Side-chain replacements in a minibinder designed against an acyl-CoA thioesterase

The target was an acyl-CoA thioesterase from Alphaproteobacteria. Its site comprised a strand and the loop leading into it, neighbouring strands, and nearby helical residues.

Target sequence: MFESQREITVEWGDCDPADIVFYPNYFRWFDAATAHHFKAAGCAKPELIARFGVVGFPMVDTRATFHAPTAHGDDLVIHTRIPRIGRSSFEVEHRLMRGEDLAVEGWETRVLVRRAEGGGLTSCPVPETLREMLGHAS

Starting sequence of the 90-residue binder: SDIYKPKELRVPYASPEYLPEELRELQIKIMKLVHKYVRGTATVEEFDEILAEVDKAIEENEKKGEEFNVIVLKFHKSALEEYKEAVKAS

A model of the two together, with the target as the first chain:
Amino acid sequence: MFESQREITVEWGDCDPADIVFYPNYFRWFDAATAHHFKAAGCAKPELIARFGVVGFPMVDTRATFHAPTAHGDDLVIHTRIPRIGRSSFEVEHRLMRGEDLAVEGWETRVLVRRAEGGGLTSCPVPETLREMLGHAS
Amino acid sequence: SDIYKPKELRVPYASPEYLPEELRELQIKIMKLVHKYVRGTATVEEFDEILAEVDKAIEENEKKGEEFNVIVLKFHKSALEEYKEAVKAS
Repeated sequence: MFESQREITVEWGDCDPADIVFYPNYFRWFDAATAHHFKAAGCAKPELIARFGVVGFPMVDTRATFHAPTAHGDDLVIHTRIPRIGRSSFEVEHRLMRGEDLAVEGWETRVLVRRAEGGGLTSCPVPETLREMLGHAS
Repeated sequence: SDIYKPKELRVPYASPEYLPEELRELQIKIMKLVHKYVRGTATVEEFDEILAEVDKAIEENEKKGEEFNVIVLKFHKSALEEYKEAVKAS
């Protein structure tokens, strides 16, 4: 299974008045970490379009589990993997680490989409080549 | 008074660049209500109202064949139903 890492620098603007990270920012960081994951796998959006004829992989649902707060001055690393790939959807797992401590877990449901002949978006099957690039056997 | 922050938080959020304007606006309303839930001020009535908007949007987009829009709206509905039940149980 392909895994990626993304370092986070916590800025003052990410924090509430108690210098604790304001919780919606974890979701913003996870969204960016997913984009980084696909780029690291060799499947950034331009490559997806060119190789597979897809428009992208929009998020349709997300959740997080908060084990510990994080704050300005913390050194954070997000570990990302895609543990589950369905027909046209996949689940992204994020583990936000402060040193060896798991601070926040993130989960996203994403759908691979293409443009339908009517101009709207429709789900499309995850290509076998893309599954392999993300570290899944058929 | 301290604001309760749940250990787990589901966010009915879809990438806005893939949504038409009216669904982006509806998502903003939904996100505002989720924030009220986190602060402990959301009501069952507010969830009922927004669920009615979501149901109407599902019906309209099904009639138009807008498959991705329907997928998003159904995930939003699922999350909102979870929140409504959580508020009823509190």

All structures and outcomes were computed with a model, and none was measured. Each step made replacements in the template, the best design up to that point, and was compared with it.

Step 1 combined V11Y, in the binder's strand against target Phe27 and Thr62, with V38Y, in its first helix against target Tyr23. The modelled interface was essentially unchanged, and the template stayed. Binder Tyr11 reached target Tyr23 while binder Tyr38 only grazed it, so a gain may have offset a loss.

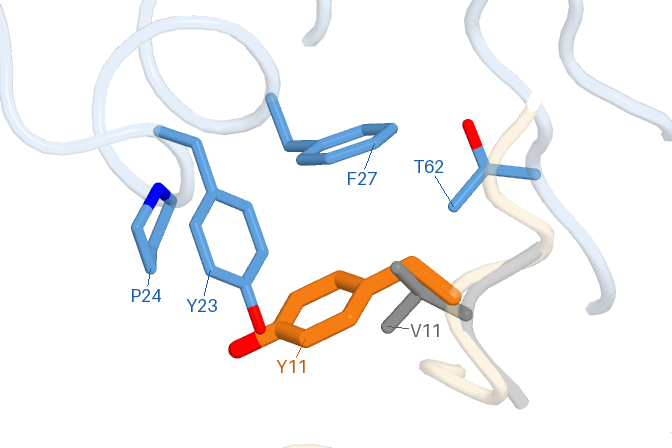
V11Y beside target Tyr23, Phe27 and Thr62, with the old side chain gray, the new one orange and target residues blue. In every panel, a dashed line is a polar contact in that particular model; a bond that most other predictions lack is treated as absent in the text.

Step 2 made R10Y, V11I, Y13F and Y18F. Binder Arg10 had formed a salt bridge with target Asp61, Val11 and Tyr13 had touched target Phe27 and Met59 respectively, and Tyr18 had hydrogen-bonded to target Lys45. The modelled interface deteriorated sharply. Binder Tyr10 bonded to target Arg63, but the salt bridge and the Lys45 bond were gone, and either loss may have contributed.

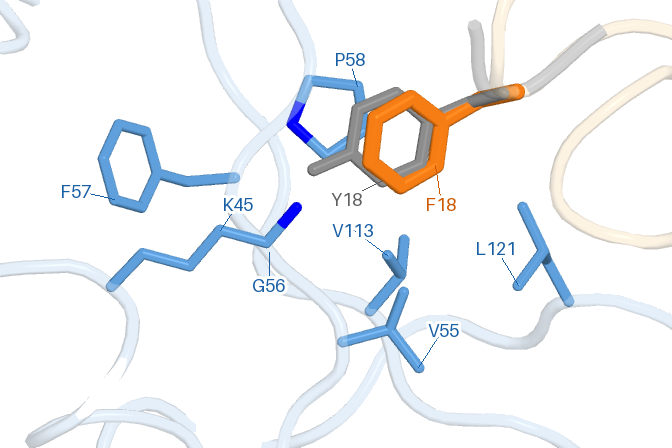
Y18F near target Lys45, Pro58, Val113 and Leu121.

Step 3 introduced S15D, I71F, F75E and H76Y. Binder Ser15 had bonded to the backbone of target Met59 and Phe75 had rested on target Val60, Asp61 and Thr109, while the other two made little contact. A large deterioration followed, and the binder could not be placed reliably. New negative charge near target carboxylates was a possible cause, but there were no contacts to check.

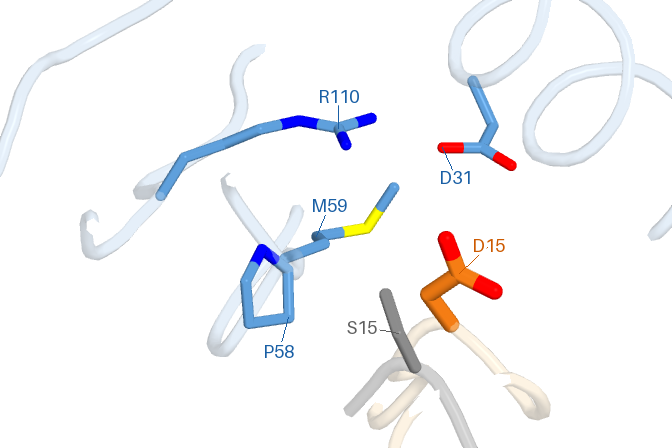
S15D near target Asp31, Pro58 and Met59.

Step 4 tested V11F, Y13K, Y18V and H76V. Binder Val11 had met target Phe27, Tyr13 target Met59, and Tyr18 a patch including target Pro58, Val113 and Leu121; binder His76 had no stable partner. The modelled interface became much worse. Binder Val18 scarcely reached the patch and Ser15 lost its hold on the target loop, suggesting that valine was too short to stand in for the ring.

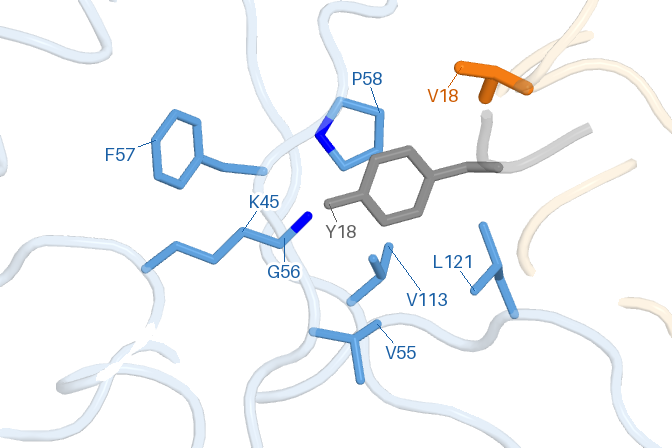
Y18V near target Lys45, Pro58, Val113 and Leu121.

Step 5 brought P6W and K7H, both beside target Phe66, together with R10Y and F75G, whose original side chains both met target Asp61. The modelled interface deteriorated greatly. Binder Tyr10 exchanged the salt bridge for a hydrogen bond, and Gly75 made no lasting contact. Glycine may also have destabilised the binder's third helix, though no replacement was isolated.

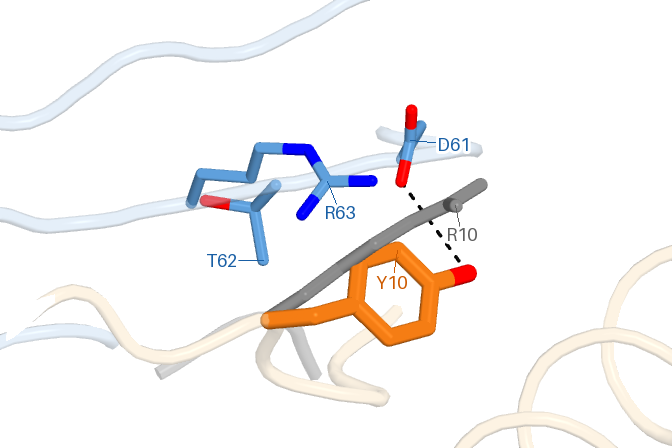
R10Y beside target Asp61, Thr62 and Arg63.

Step 6 paired L9W and V11Q, at strand positions lying against target Tyr23 and Phe27 respectively. The modelled interface held level, and neither was adopted. Binder Trp9 extended to target Phe27 and Phe66, while binder Val38 lost target Tyr23. Both positions kept their backbone hydrogen bonds, which probably helped them tolerate different side chains.

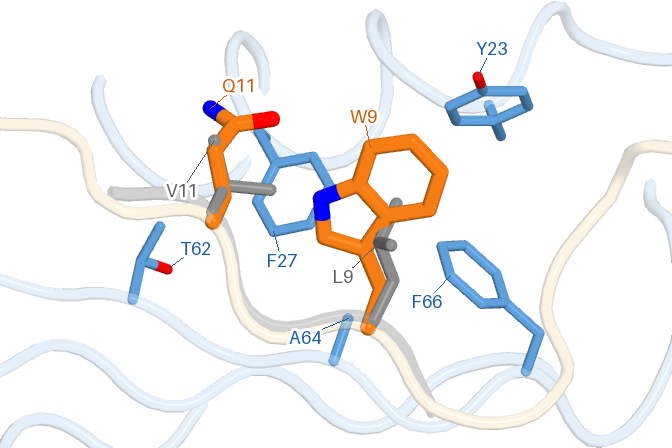
L9W and V11Q near target Tyr23, Phe27, Thr62 and Phe66.

Step 7 paired V11I and S15T, where the valine had touched target Phe27 and Thr62, and the serine target Pro58 and Met59. The modelled interface improved, and this variant became the template. The contacts were the same as before and did not explain the gain. An added methyl group may have tightened the fit at either position.

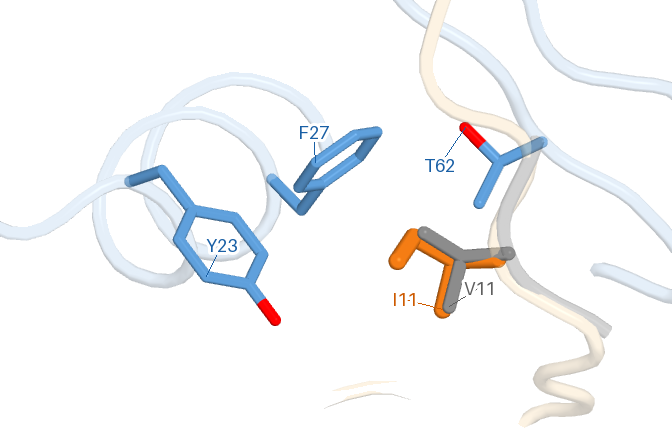
V11I beside target Tyr23, Phe27 and Thr62.

Step 8 made T15P and F75K, replacing a threonine bonded to target Met59 and a ring lying on target Val60 and Asp61. There was no appreciable change in the modelled interface, so the template stood. Binder Pro15 lost the hydrogen bonds but stayed against target Pro58, and binder Lys75 kept the ring's partners. The bonds were apparently dispensable here, or were offset by a new one from binder His35 to target Tyr23.

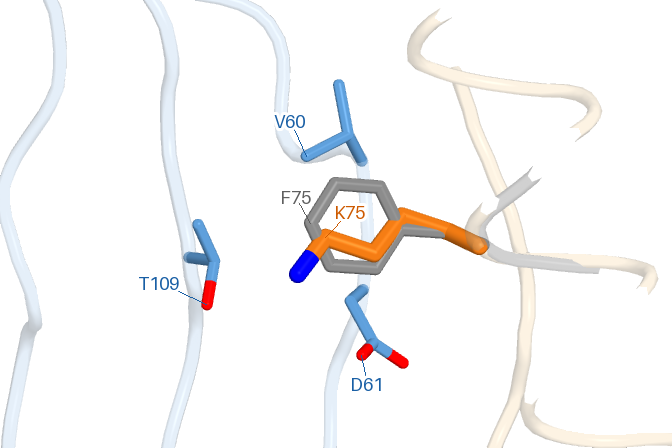
F75K near target Val60, Asp61 and Thr109.

Step 9 introduced I30V, R39M, E66M and H76Q. Of the original residues, only Glu66 had even brushed the target, at Gly120 and Leu121. The modelled interface improved, and all four were carried forward. The new side chains remained peripheral, but binder Leu9 gained target Phe27, Arg10 settled against target Asp61, and His35 bonded to target Tyr23, while some other contacts lapsed. The benefit was probably indirect and could not be assigned to one replacement.

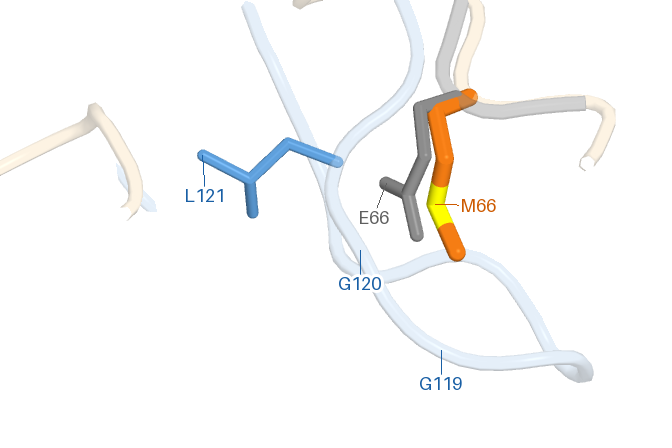
E66M beside target Gly119, Gly120 and Leu121.

Step 10 combined T15D and E67D. Binder Thr15 had bonded to target Met59, and Glu67 to target Thr122 and Ser123. The modelled interface deteriorated. Binder Asp67 retained its bonds, whereas Asp15 lost the side-chain bond to the target backbone. Since proline had been tolerated without that bond, a charge beside target Pro58 seemed a likelier cost, although the shorter Asp67 could not be excluded.

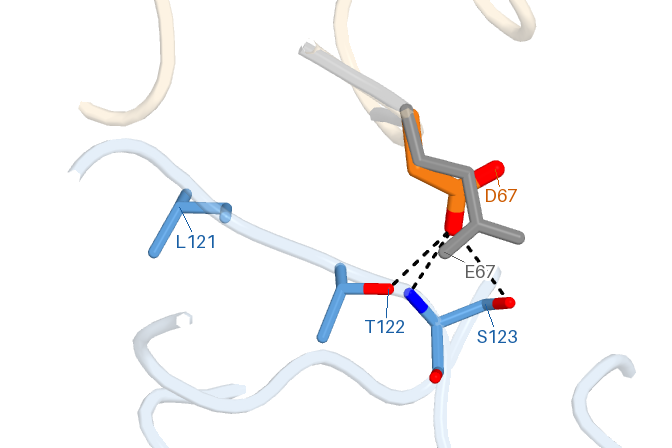
E67D beside target Leu121, Thr122 and Ser123.

Step 11 tested M66E, at the fringe of target Gly119 and Gly120, with F75K, over target Val60 and Asp61. The modelled interface neither improved nor deteriorated, and the template was retained. Binder Glu66 remained marginal and Lys75 preserved the packing, presumably through the hydrocarbon part of its side chain.

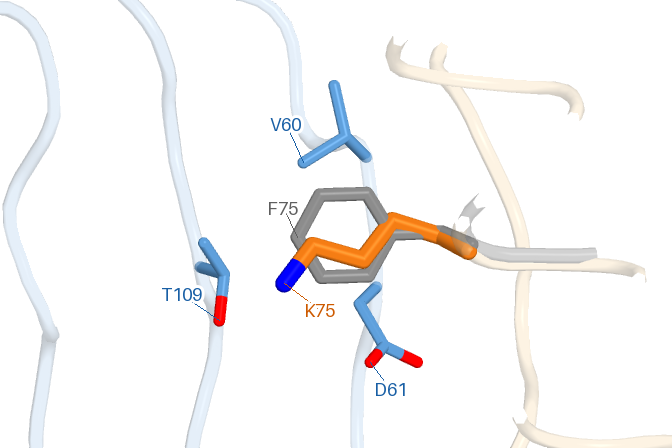
F75K with target Val60, Asp61 and Thr109.

Step 12 made P6Q, A14K, E67N and F68Y. Binder Pro6 had touched target His67, Ala14 had grazed target Met59, and Glu67 had bonded to target Thr122 and Ser123. Binder Phe68 had sat among target Pro58, Val60, Val113 and Leu121. The modelled interface deteriorated markedly. Binder Asn67 kept its bonds, but Tyr68 lost the backbone bond to target Leu121, and binder Tyr13 and Thr15 also lost backbone pairing. A hydroxyl in this nonpolar patch may have displaced the binder.

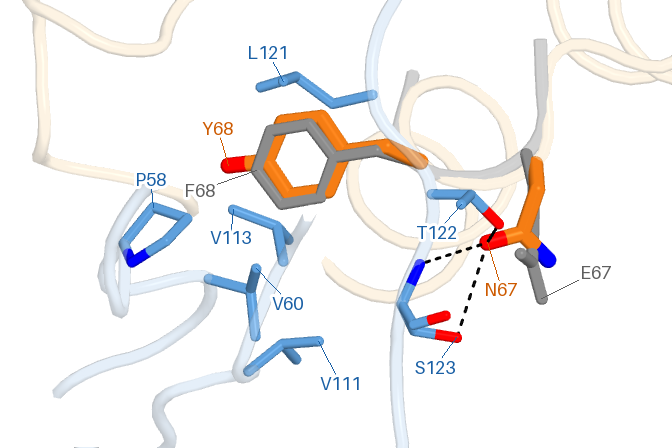
F68Y and E67N near target Pro58, Val60, Val113, Leu121, Thr122 and Ser123.

Step 13 paired Y4I, at a position without a stable contact, with L9D, where leucine had lain against target Tyr23 and Phe27. The result was a far poorer modelled interface. Binder Asp9 kept its backbone bond to target Ala64 but lost both rings, and a carboxylate in this aromatic setting was the likely cause.

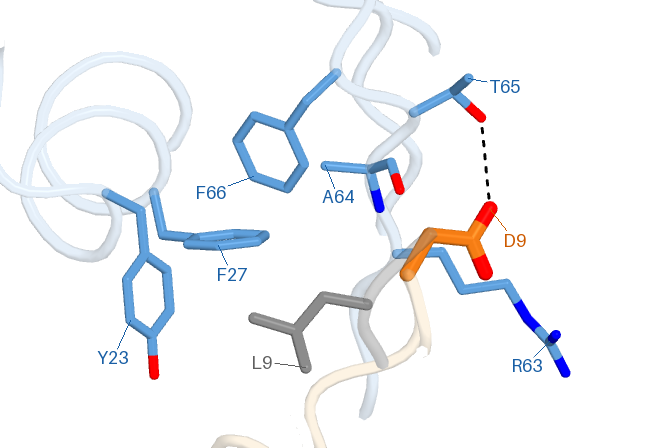
L9D near target Tyr23, Phe27, Ala64 and Phe66.

Step 14 introduced K7M, P12E, T15I and F68Y. Binder Lys7, Thr15 and Phe68 had made backbone bonds to target Phe66, Met59 and Leu121 respectively, and binder Pro12 had skimmed target Val60 and Asp61. The modelled interface deteriorated severely, leaving no dependable arrangement to inspect. Suspicion fell on F68Y, shared with step 12, but again it had not been tested alone.

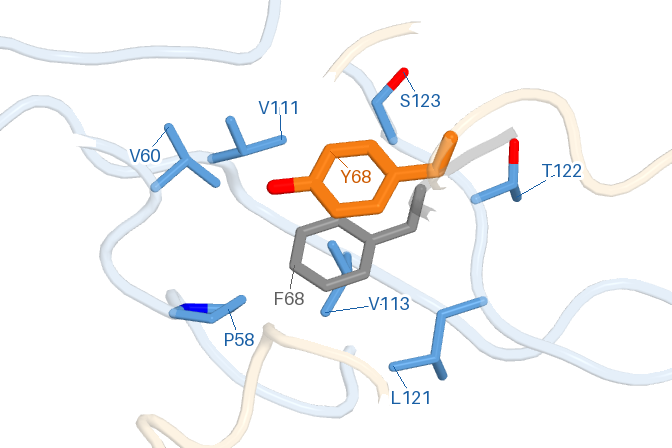
F68Y, overlaid on the template's pose, near target Pro58, Val60, Val113 and Leu121.

Step 15 tested I11L, Y18H, F68W and F75M. Binder Ile11 had touched target Phe27 and Phe75 target Val60, while binder Tyr18 and Phe68 had shared the patch around target Pro58. The modelled interface deteriorated substantially. Binder His18 no longer reached target Lys45, Val55, Gly56 or Val113, whereas binder Trp68 added target Val111. Reduced coverage at position 18 or crowding at 68 could have been responsible.

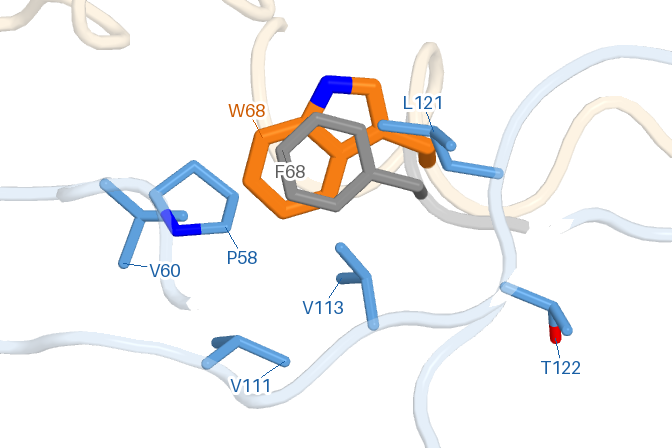
F68W among target Pro58, Val60, Val111, Val113 and Leu121.

Step 16 made Y4F, P6I, I11V and V30I. Binder Pro6 had touched target His67 and Ile11 target Phe27; the others had no persistent partners. The modelled interface was comparable, and the template stayed. Binder Phe4 settled along target Phe66 to Pro69, perhaps compensating for contacts lost by binder Ile6 and Leu9.

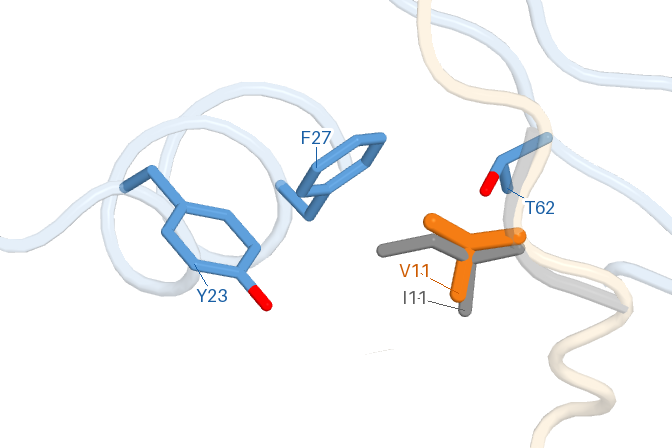
I11V beside target Tyr23, Phe27 and Thr62.

Step 17 combined Y4F, at a position free of steady contacts, with F75K, where the ring had covered target Val60 and Asp61. The modelled interface changed little, and neither was kept. Binder Phe4 reached target Phe66 and Pro69, Lys75 stayed on target Asp61, and Ile71 took over target Val60, suggesting a redistribution of contacts without net gain.

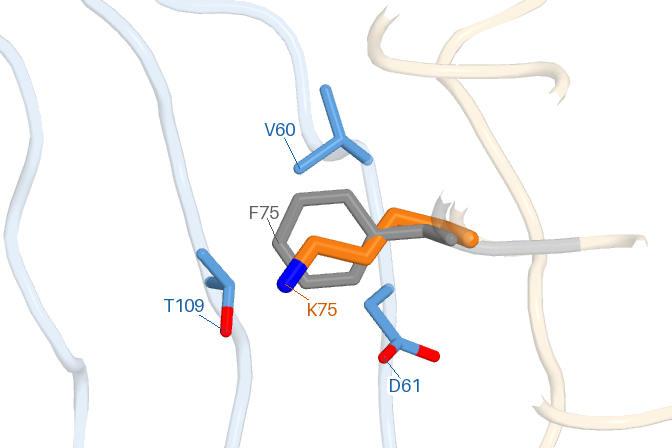
F75K alongside target Val60, Asp61 and Thr109.

The best design was the template from step 9, carrying V11I, S15T, I30V, R39M, E66M and H76Q. Its interface was predicted with confidence and was far better than the modelled starting interface.

Final sequence: SDIYKPKELRIPYATPEYLPEELRELQIKVMKLVHKYVMGTATVEEFDEILAEVDKAIEENEKKGMEFNVIVLKFQKSALEEYKEAVKAS

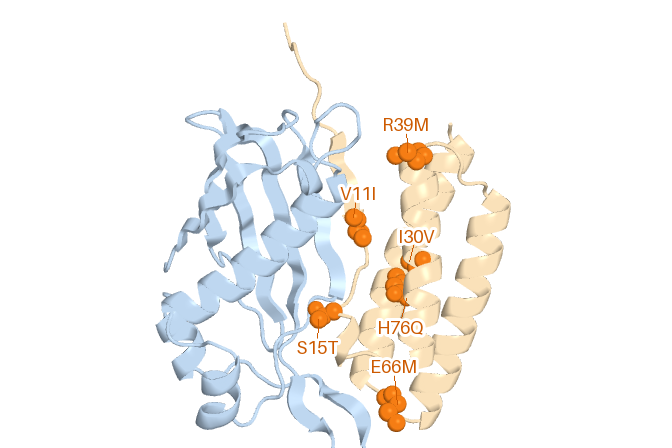
The final complex, with the target pale blue, the binder pale orange and side chains that differ from the start as orange spheres.

The predictions favoured a binder whose residues 7 to 13 paired, backbone to backbone, with target Asp61 to Phe66. Along this stretch they favoured a hydrophobic residue at position 9 for target Tyr23 and Phe27, and arginine at 10 for target Asp61. Binder position 11 was permissive, although isoleucine there with threonine at 15 improved the model. Binder Tyr18 and Phe68 covered target Pro58, Val113 and Leu121, with the tyrosine also bonding to target Lys45, and binder Glu67 bonded to target Thr122 and Ser123. Position 75 accepted phenylalanine or lysine. On evidence from combined replacements, the predictions disfavoured aspartate at binder positions 9 and 15, tyrosine at 10, loss of Tyr18, tyrosine or tryptophan at 68, and glycine or glutamate at 75.